# Reshaping a helical minibinder for a bacterial TY-Chap protein

Target, a bacterial TY-Chap central domain-containing protein: MDSKQQFYMDFLQEEGYRPSQDEDGDIVFKHEAVTYLLFVEEEDTNYFRLVYPAFWEISTPDEEEKAAGFIMDINAEMKVVKLYQLGDKIWAGVEMFCEPIDNCKSVFQRCLRVLQLSSNRFCEMMRDSQGIEARPTELGFNTPTDGASPDDETEDEK

Starting binder, 63 residues: SLEAWKRFRVKLVKKFLRFDSRELARLLRKVREAGKATPKEEKRIDRLLENIEKYIIFIAKNQ

Predicted starting complex, target first:
């Protein structure tokens, strides 16, 4: 484990999380039932990148068109965070230089909060645009491990 | 830094691929045990197959 990975693991453990490393050497942890990723970025020891990887899955062309507009609006309105589509998934990221990387400690909680706020705002805008209620945390890395994945998505039946 | 962004996105897509592959396997087992797929399950399986193909192509093009 390199020193940056060890720093992240130690920091998250000190903060009360239960972090782990995934198959790529990146760090995975849960906060309030949401799975986040800390990308180690081995080529740049001072680069901090925290990601909420898949809080919405695009299922129709109409959703994709609306999502593109909402992403643009949120990226223009909110500090620090950017939302992106990659494939059929919408993800949010915070990235910045922390020199040394230990300086990420001072911004970590605010970064988590803005990831939560931006993803919540996106999901609210999507639900409002569709007139339906859906759970934004049912996809990707945020499938509850304590509880089973919600198989019974009733979105199509309404 | 264009290469660094590409490597990051490849890593993220690999995580998506692993998740969707597990979900597909779970649904296929459920359908086999039930003997049929519901219309909702068929749509989900189709979406997963499309996503998995797109992710494999993305990884191949960017490695």
């Amino acid at each position: 484990m390199d020193s940056k990975q060890q720093f992240y693991m130690d920091f998250l453990q000190e903060e009360g999380y239960r972090p782990s490393q995934d198959e790529d050497g990146d760090i995975v942890f849960k906060h309030e039932a949401v799975t986040y990723l800390l990308f180690v970025e081995e080529e740049d020891t001072n680069y901090f990148r925290l990601v909420y990887p898949a809080f919405w899955e695009i299922s129709t062309p109409d959703e994709e068109e609306k999502a593109a507009g909402f992403i643009m609006d949120i990226n223009a309105e909110m500090k620090v965070v950017k939302l992106y589509q990659l494939g059929d998934k919408i993800w949010a990221g915070v990235e910045m230089f922390c020199e040394p990387i230990d300086n990420c400690k001072s911004v970590f909680q605010r970064c988590l909060r803005v990831l939560q706020l931006s993803s919540n705002r996106f999901c609210e805008m999507m639900r409002d645009s569709q007139g339906i209620e859906a759970r934004p945390t049912e996809l990707g890395f945020n499938t509850p491990t304590d509880g089973a994945s919600p198989d019974d998505e009733t979105e199509d039946e309404k | 830094s264009l290469e660094a962004w590409k490597r990051f996105r490849v890593k993220l897509v690999k995580k998506f691929l692993r998740f969707d592959s597990r979900e597909l396997a779970r649904l296929l087992r459920k359908v086999r045990e039930a003997g049929k797929a519901t219309p909702k399950e068929e749509k989900r399986i189709d979406r997963l197959l499309e996503n998995i193909e797109k992710y494999i192509i993305f990884i191949a093009k960017n490695q």

The site combines strands bearing target Leu37, Val51, Tyr84, Leu86 and Trp91 with loops bearing Phe39 and Phe141, and it includes many acidic residues. The binder's first helix makes most of the contacts, while its second reaches target Glu57 and Asp88.

Every structure and every outcome here is computed, not measured. Each design makes replacements in the best binder so far, called the working design, and is compared with it.

## p.Arg9Leu + p.Glu50Lys

Problem: What is the verdict on this pair?

Solution: Favorable, with stronger predicted binding. In helix 1, Arg9 only grazes target Leu86, whereas Leu9 packs against target Trp91, a plausible hydrophobic gain. Position 50, in helix 2, has no stable contact either way. Neither replacement is isolated, and both enter the working design.

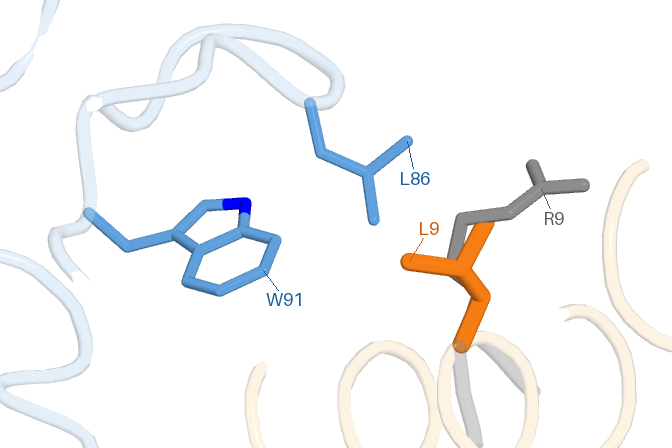
Binder p.Arg9Leu near target Leu86 and Trp91, with the old side chain gray, the new one orange and target residues blue. Dashes in these pictures mark polar contacts in a single prediction; only those that persist from model to model count as bonds in the text.

## p.Leu12Phe + p.Asp20Tyr

Problem: How is binding affected?

Solution: Very negatively, by prediction. Leu12 rests on target Phe39 and Trp91. Asp20 pairs with target Lys89 but lies near the like charges of target Glu57 and Asp88. The variant has no reliable pose, so contacts cannot explain the loss.

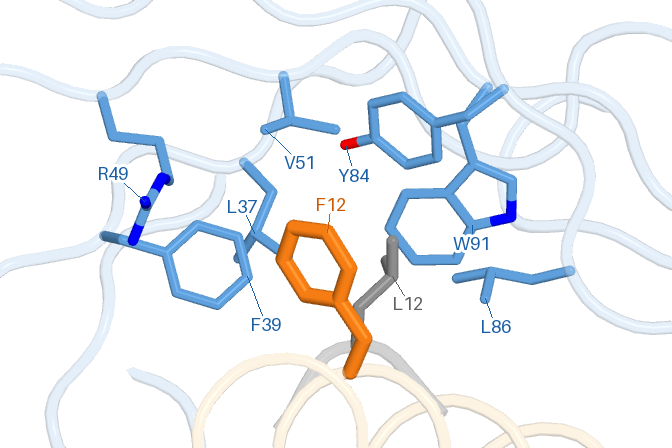
Binder p.Leu12Phe among target Leu37, Phe39, Leu86 and Trp91.

## p.Lys11Leu + p.Arg44Glu + p.Asn51His

Problem: Should these go into affinity maturation?

Solution: No, they are predicted to undermine binding badly. Leu11 keeps contact with target Phe39 but loses lysine's salt bridge to target Asp26. In helix 2, Glu44 gives up the bridge to target Glu57, and His51 trades hydrogen bonds to target Asp88 for one to Glu57. Losing positive charge probably hurts against this acidic surface.

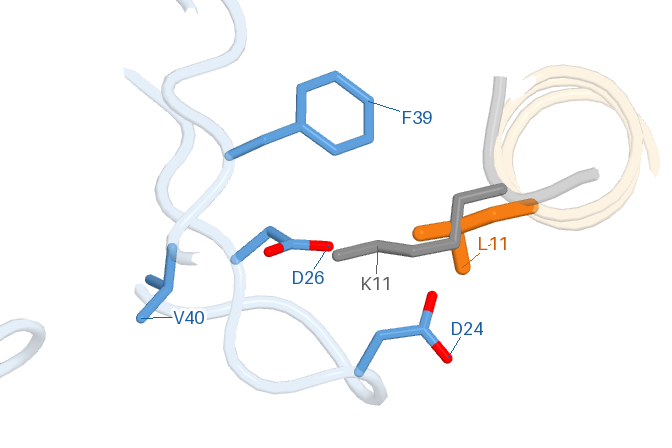
Binder p.Lys11Leu beside target Asp24, Asp26, Phe39 and Val40.

## p.Lys15Glu + p.Tyr55Pro

Problem: A colleague thinks this variant binds more poorly. Do the predictions agree?

Solution: Yes, by a wide margin, and no credible pose emerges. Lys15 bridges target Asp22, Asp24 and Asp26, which would likely repel glutamate. Tyr55 hydrogen-bonds to target Asp88; proline cannot offer that hydroxyl and may distort helix 2.

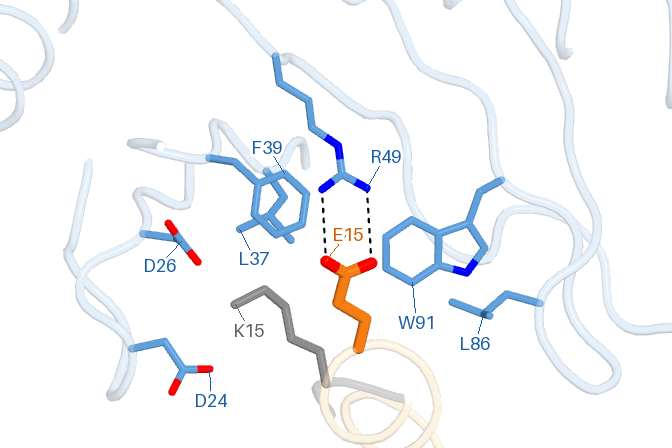
Binder p.Lys15Glu near target Asp24, Asp26, Leu37 and Phe39.

## p.Leu12Tyr + p.Arg44His + p.Asn51Arg

Problem: Will the target be held less tightly?

Solution: Yes, far less tightly in the model. Tyr12 brings a hydroxyl to a hydrophobic contact, His44 replaces the arginine paired with target Glu57, and Arg51 replaces a hydrogen-bond partner of target Asp88. Without a dependable pose, the cause stays open.

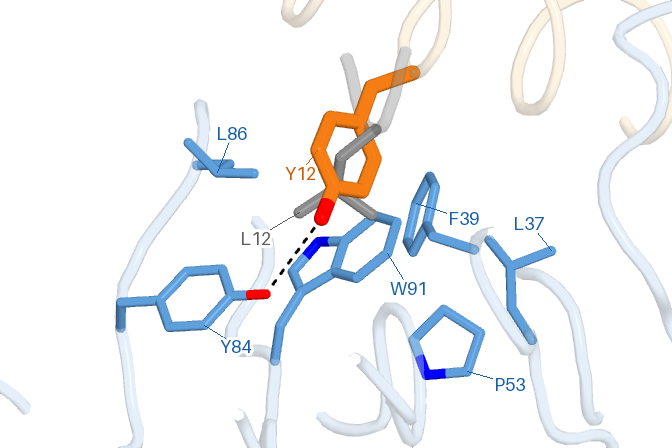
Binder p.Leu12Tyr among target Leu37, Phe39, Leu86 and Trp91.

## p.Phe8Ser + p.Phe16Glu

Problem: Does this pair improve binding?

Solution: No, predicted binding is far worse. Phe8 covers target Phe39, Arg49, Val51 and Trp91, while Ser8 only hydrogen-bonds to Arg49. Glu16 loses phenylalanine's contact with target Pro53 but hydrogen-bonds to Trp91. The binder shifts, and the polar bonds apparently cannot repay the lost packing.

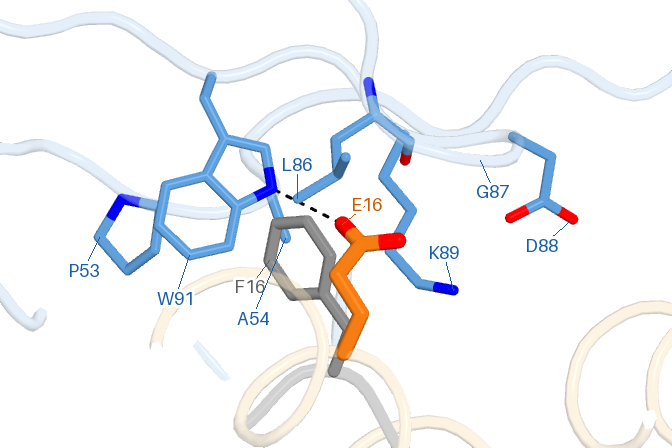
Binder p.Phe16Glu near target Pro53, Leu86, Lys89 and Trp91.

## p.Arg26Phe + p.Arg47Leu

Problem: What is the verdict here?

Solution: Strongly unfavorable, with much weaker predicted binding. Position 26, in helix 1, has no lasting contact before or after. In helix 2, Arg47 lies against target Ser59, whereas Leu47 meets target Glu57. An uncharged side chain may suit that acidic neighborhood less well.

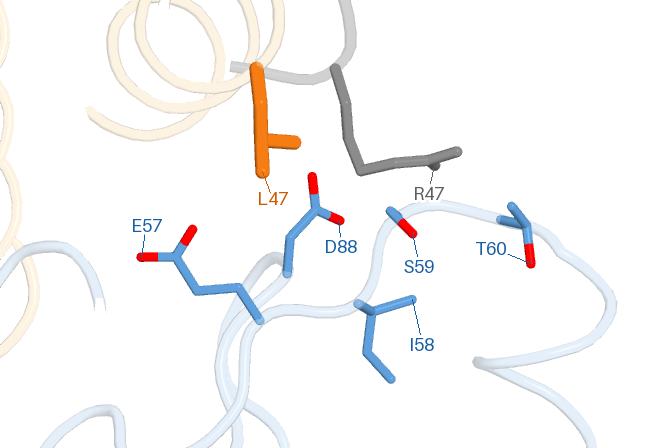
Binder p.Arg47Leu near target Glu57, Ser59 and Asp88.

## p.Trp5Asp + p.Phe16Tyr

Problem: What happens to binding?

Solution: It is predicted to fall steeply, and no pose is trustworthy. Trp5 packs against target Arg49, Tyr84 and Trp91, a surface that small, charged aspartate is unlikely to cover. Tyr16 adds a hydroxyl to a ring lying against target Pro53, Leu86, Lys89 and Trp91. Either could contribute.

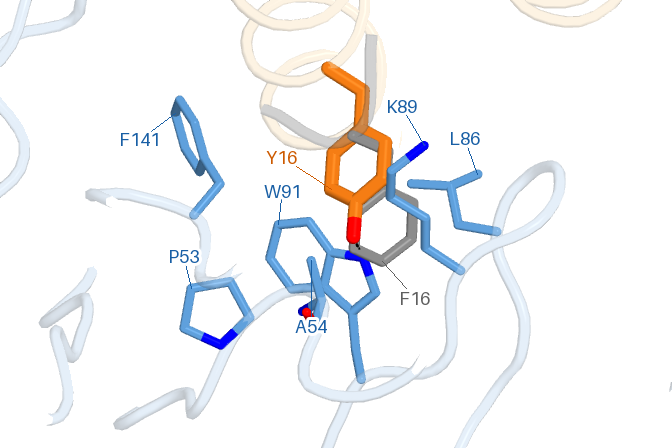
Binder p.Phe16Tyr near target Pro53, Leu86, Lys89 and Trp91.

## p.Asp20Tyr + p.Arg22Val

Problem: Do these belong in affinity maturation?

Solution: No, they seem to weaken modelled binding greatly. They remove Asp20's salt bridge to target Lys89 and Arg22's hydrogen bond to the backbone of target Gly140. The model cannot place this variant with confidence, so neither loss is established as the cause.

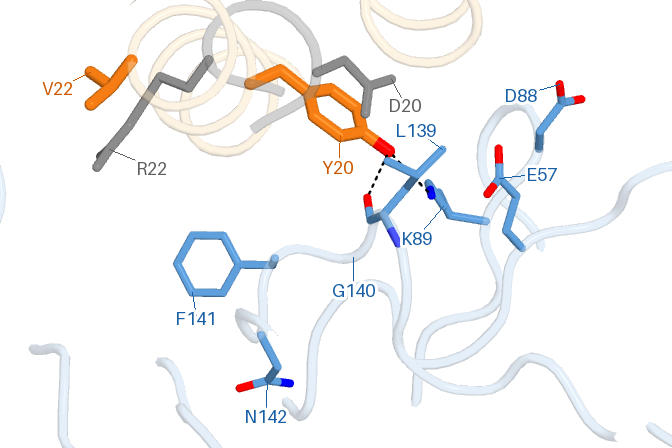
Binder p.Asp20Tyr + p.Arg22Val near target Asp88, Lys89, Gly140 and Phe141.

## p.Phe16Ala + p.Arg47Gln

Problem: Is a colleague right to expect poorer binding?

Solution: Yes, predicted binding is weaker. Of Phe16's four target partners, Ala16 keeps only Leu86. Gln47 leaves target Ser59 and merely brushes target Asp88. The pose moves and binder Trp5 and Phe8 lose some packing, suggesting that the replaced residues help seat the helices.

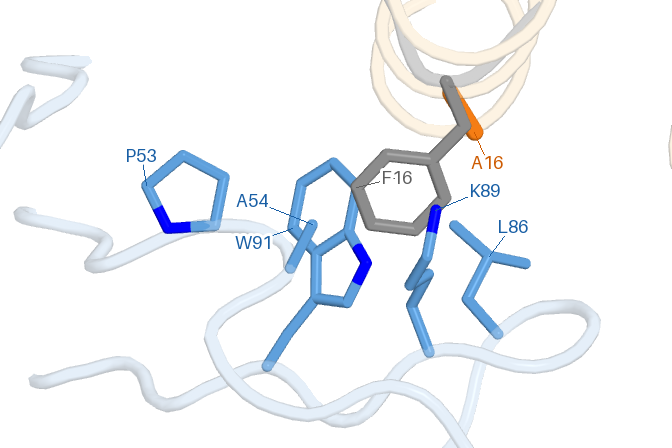
Binder p.Phe16Ala near target Pro53, Leu86, Lys89 and Trp91.

## p.Phe16Tyr + p.Phe19Trp + p.Asn51Val

Problem: Does the grip on the target loosen?

Solution: Yes, the computed grip is much looser. Tyr16 hydrogen-bonds to target Trp91, and Trp19 keeps target Phe141 while reaching target Leu37 and Pro53. However, Val51 loses asparagine's hydrogen bonds to target Asp88, and the binder moves. The new contacts may come at the cost of overall fit.

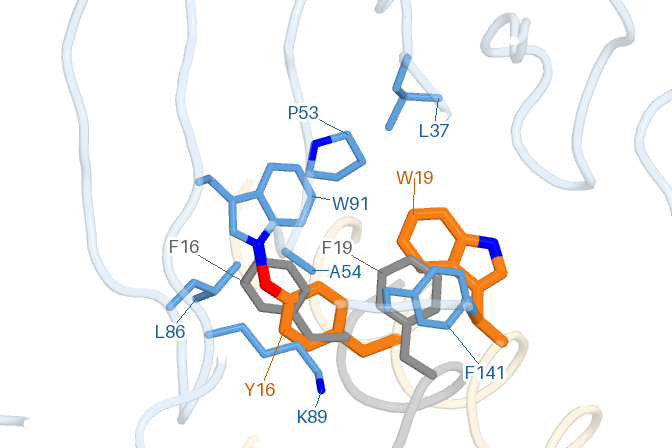
Binder p.Phe16Tyr + p.Phe19Trp near target Leu37, Pro53, Trp91 and Phe141.

## p.Arg7Lys + p.Arg22Gln + p.Arg26Phe

Problem: Does the binder do better with these?

Solution: No, predicted binding is about the same, so the working design stays. Lys7 preserves the salt bridge to target Glu43, Gln22 drops the bond to target Gly140, and Phe26 makes no steady contact. Tolerance of Phe26 here points toward Leu47 as the trouble in their earlier pairing.

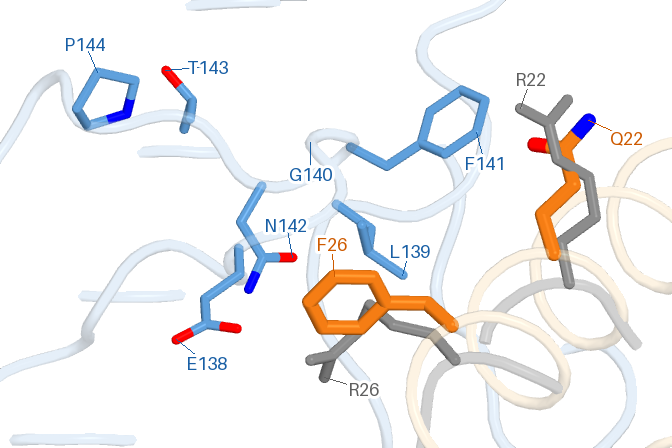
Binder p.Arg22Gln + p.Arg26Phe near target Leu139, Gly140 and Phe141.

## p.Phe8Gly + p.Arg47Leu

Problem: How should this pair be judged?

Solution: Unfavorably: predicted binding is far weaker, with no convincing pose. Glycine removes the ring covering target Phe39, Val51 and Trp91 and may loosen helix 1. Leu47 is already suspect, so the loss cannot be assigned to Gly8 alone.

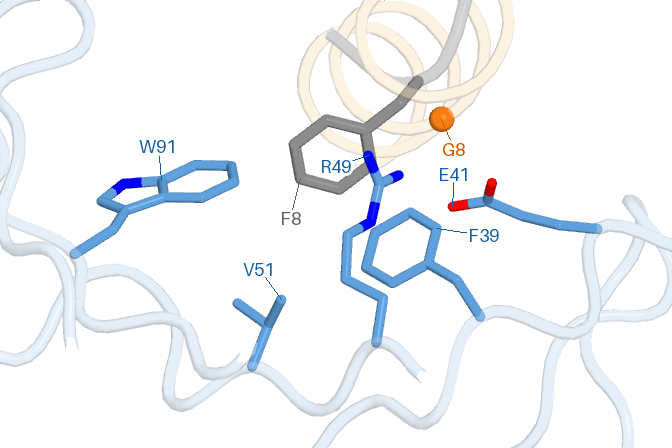
Binder p.Phe8Gly near target Phe39, Arg49, Val51 and Trp91.

## p.Trp5Tyr + p.Phe16Met + p.Arg47Leu

Problem: How does binding respond?

Solution: Very negatively, the model predicts. In a shifted pose, Tyr5 holds none of tryptophan's contacts, Met16 retains only target Leu86, and Leu47 scarcely reaches target Asp88. Hydrophobicity alone seems insufficient, and side-chain shape probably matters too.

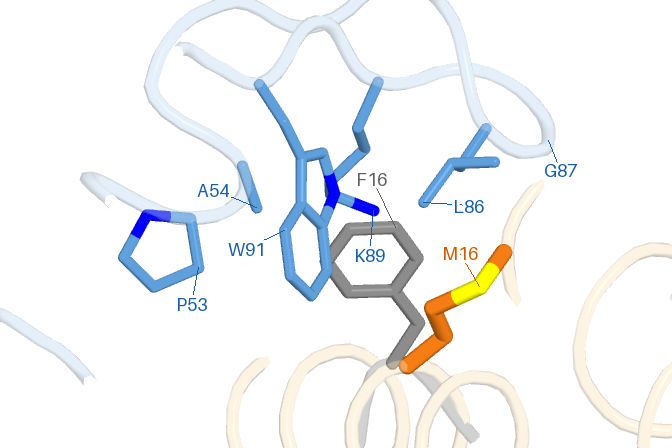
Binder p.Phe16Met near target Pro53, Leu86, Lys89 and Trp91.

## p.Glu23Thr + p.Arg26Gln

Problem: Should affinity maturation include this pair?

Solution: No, predicted binding drops sharply. Neither helix 1 position contacts the target steadily, before or after. Binder Tyr55 loses its hydrogen bond to target Asp88, but the contacts do not explain so large a fall.

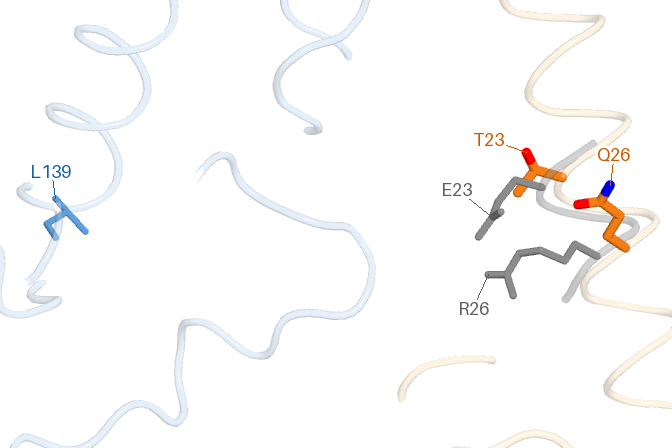
Binder p.Glu23Thr + p.Arg26Gln with target Leu139.

## p.Leu12Phe + p.Asp20Tyr + p.Lys54Phe

Problem: A colleague expects poorer binding from this variant. Is that so?

Solution: No, it is predicted to bind more strongly, and it becomes the working design. Phe12 keeps target Phe39 and Trp91 and adds Leu37, Val51, Pro53 and Leu86. Tyr20 packs against target Lys89, giving up a salt bridge but removing a negative charge near target Glu57 and Asp88. In helix 2, Phe54 rests on target Leu86 and Gly87, where lysine had no stable contact.

The first two replacements fare very poorly as a pair, so Phe54 makes the difference in this background, perhaps by anchoring helix 2. Its effect alone is untested.

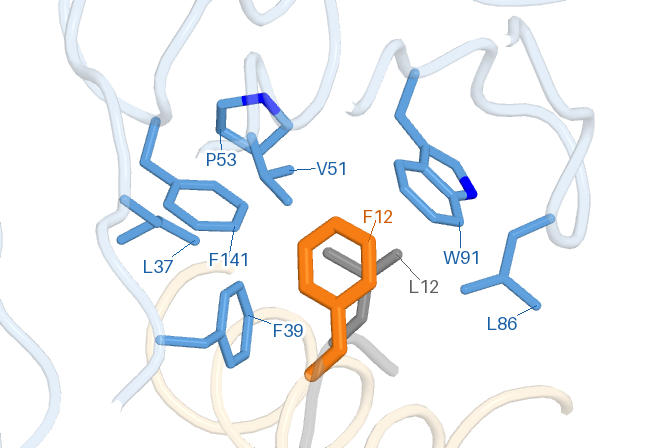
Binder p.Leu12Phe among target Leu37, Phe39, Val51, Pro53, Leu86 and Trp91.

## p.Arg7Lys + p.Ser21Thr + p.Leu49Lys

Problem: Is the target now bound less tightly?

Solution: No, about equally tightly by prediction, and the working design stands. Lys7 again pairs with target Glu43, while positions 21 and 49 make no stable target contact. Binder Arg44 loses its bridge to target Glu57 without evident cost.

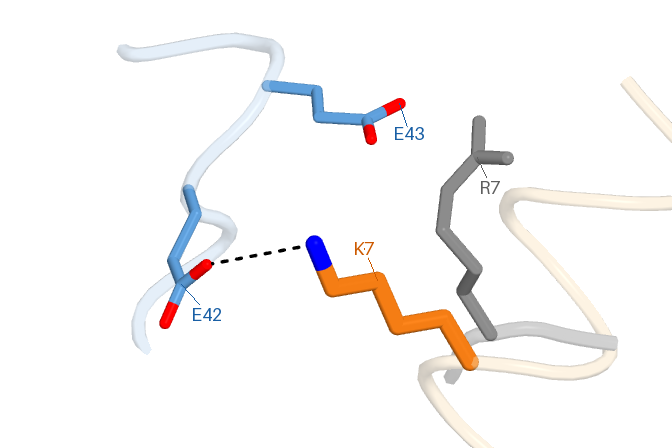
Binder p.Arg7Lys beside target Glu42 and Glu43.

## p.Leu2Ala + p.Phe19Glu

Problem: Is binding better with this pair?

Solution: No, computed binding is much the same, so neither is kept. Position 2 has no steady contact, and Glu19 loses phenylalanine's packing on target Phe141. The pose shifts, with binder Trp5 leaving target Trp91 for Phe39 and Arg49, which may compensate.

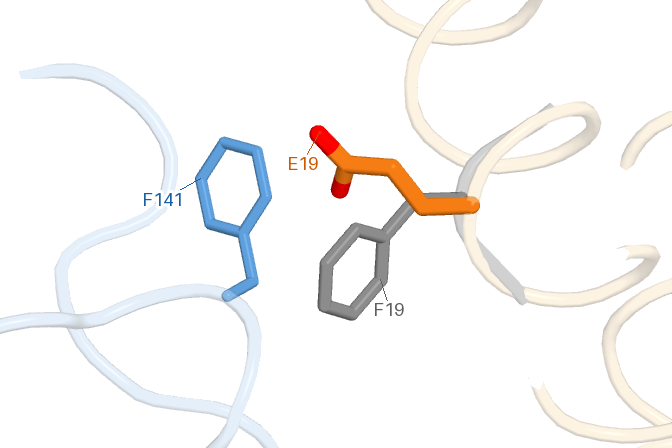
Binder p.Phe19Glu near target Phe141, with the old binder laid onto the new pose.

## What this target wants from a binder

The best design carries p.Arg9Leu + p.Leu12Phe + p.Asp20Tyr + p.Glu50Lys + p.Lys54Phe. It has a confidently modelled interface and is predicted to bind far better than the starting binder.

Final sequence: SLEAWKRFLVKFVKKFLRFYSRELARLLRKVREAGKATPKEEKRIDRLLKNIEFYIIFIAKNQ

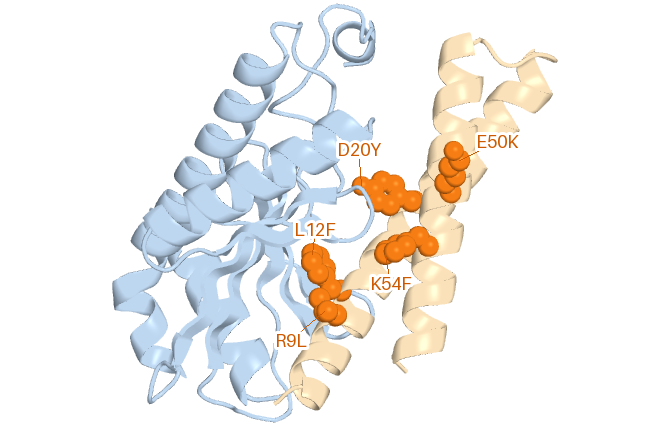
The final complex, with the target pale blue, the binder pale orange and side chains that differ from the start as orange spheres.

The predictions favor an aromatic core of binder Trp5, Phe8, Phe12 and Phe16 over the target's hydrophobic patch around Phe39, Val51, Pro53 and Trp91. Binder Phe54 and Phe58 cover target Leu86 from helix 2. Phe12 and Tyr20 are favored only in the company of Phe54.

Around that core, they favor positive side chains: binder Lys11, Lys15 and Arg18 facing the target's acidic residues from Asp22 to Asp26, and Arg47 facing target Glu57 and Asp88. Binder position 7 accepts arginine or lysine, and Phe19 appears dispensable.

They disfavor designs that shrink or add polarity to the core, remove or reverse the charges at binder positions 11, 15 and 47, or put proline in helix 2. Because these replacements all come in combinations, their individual roles remain inferences.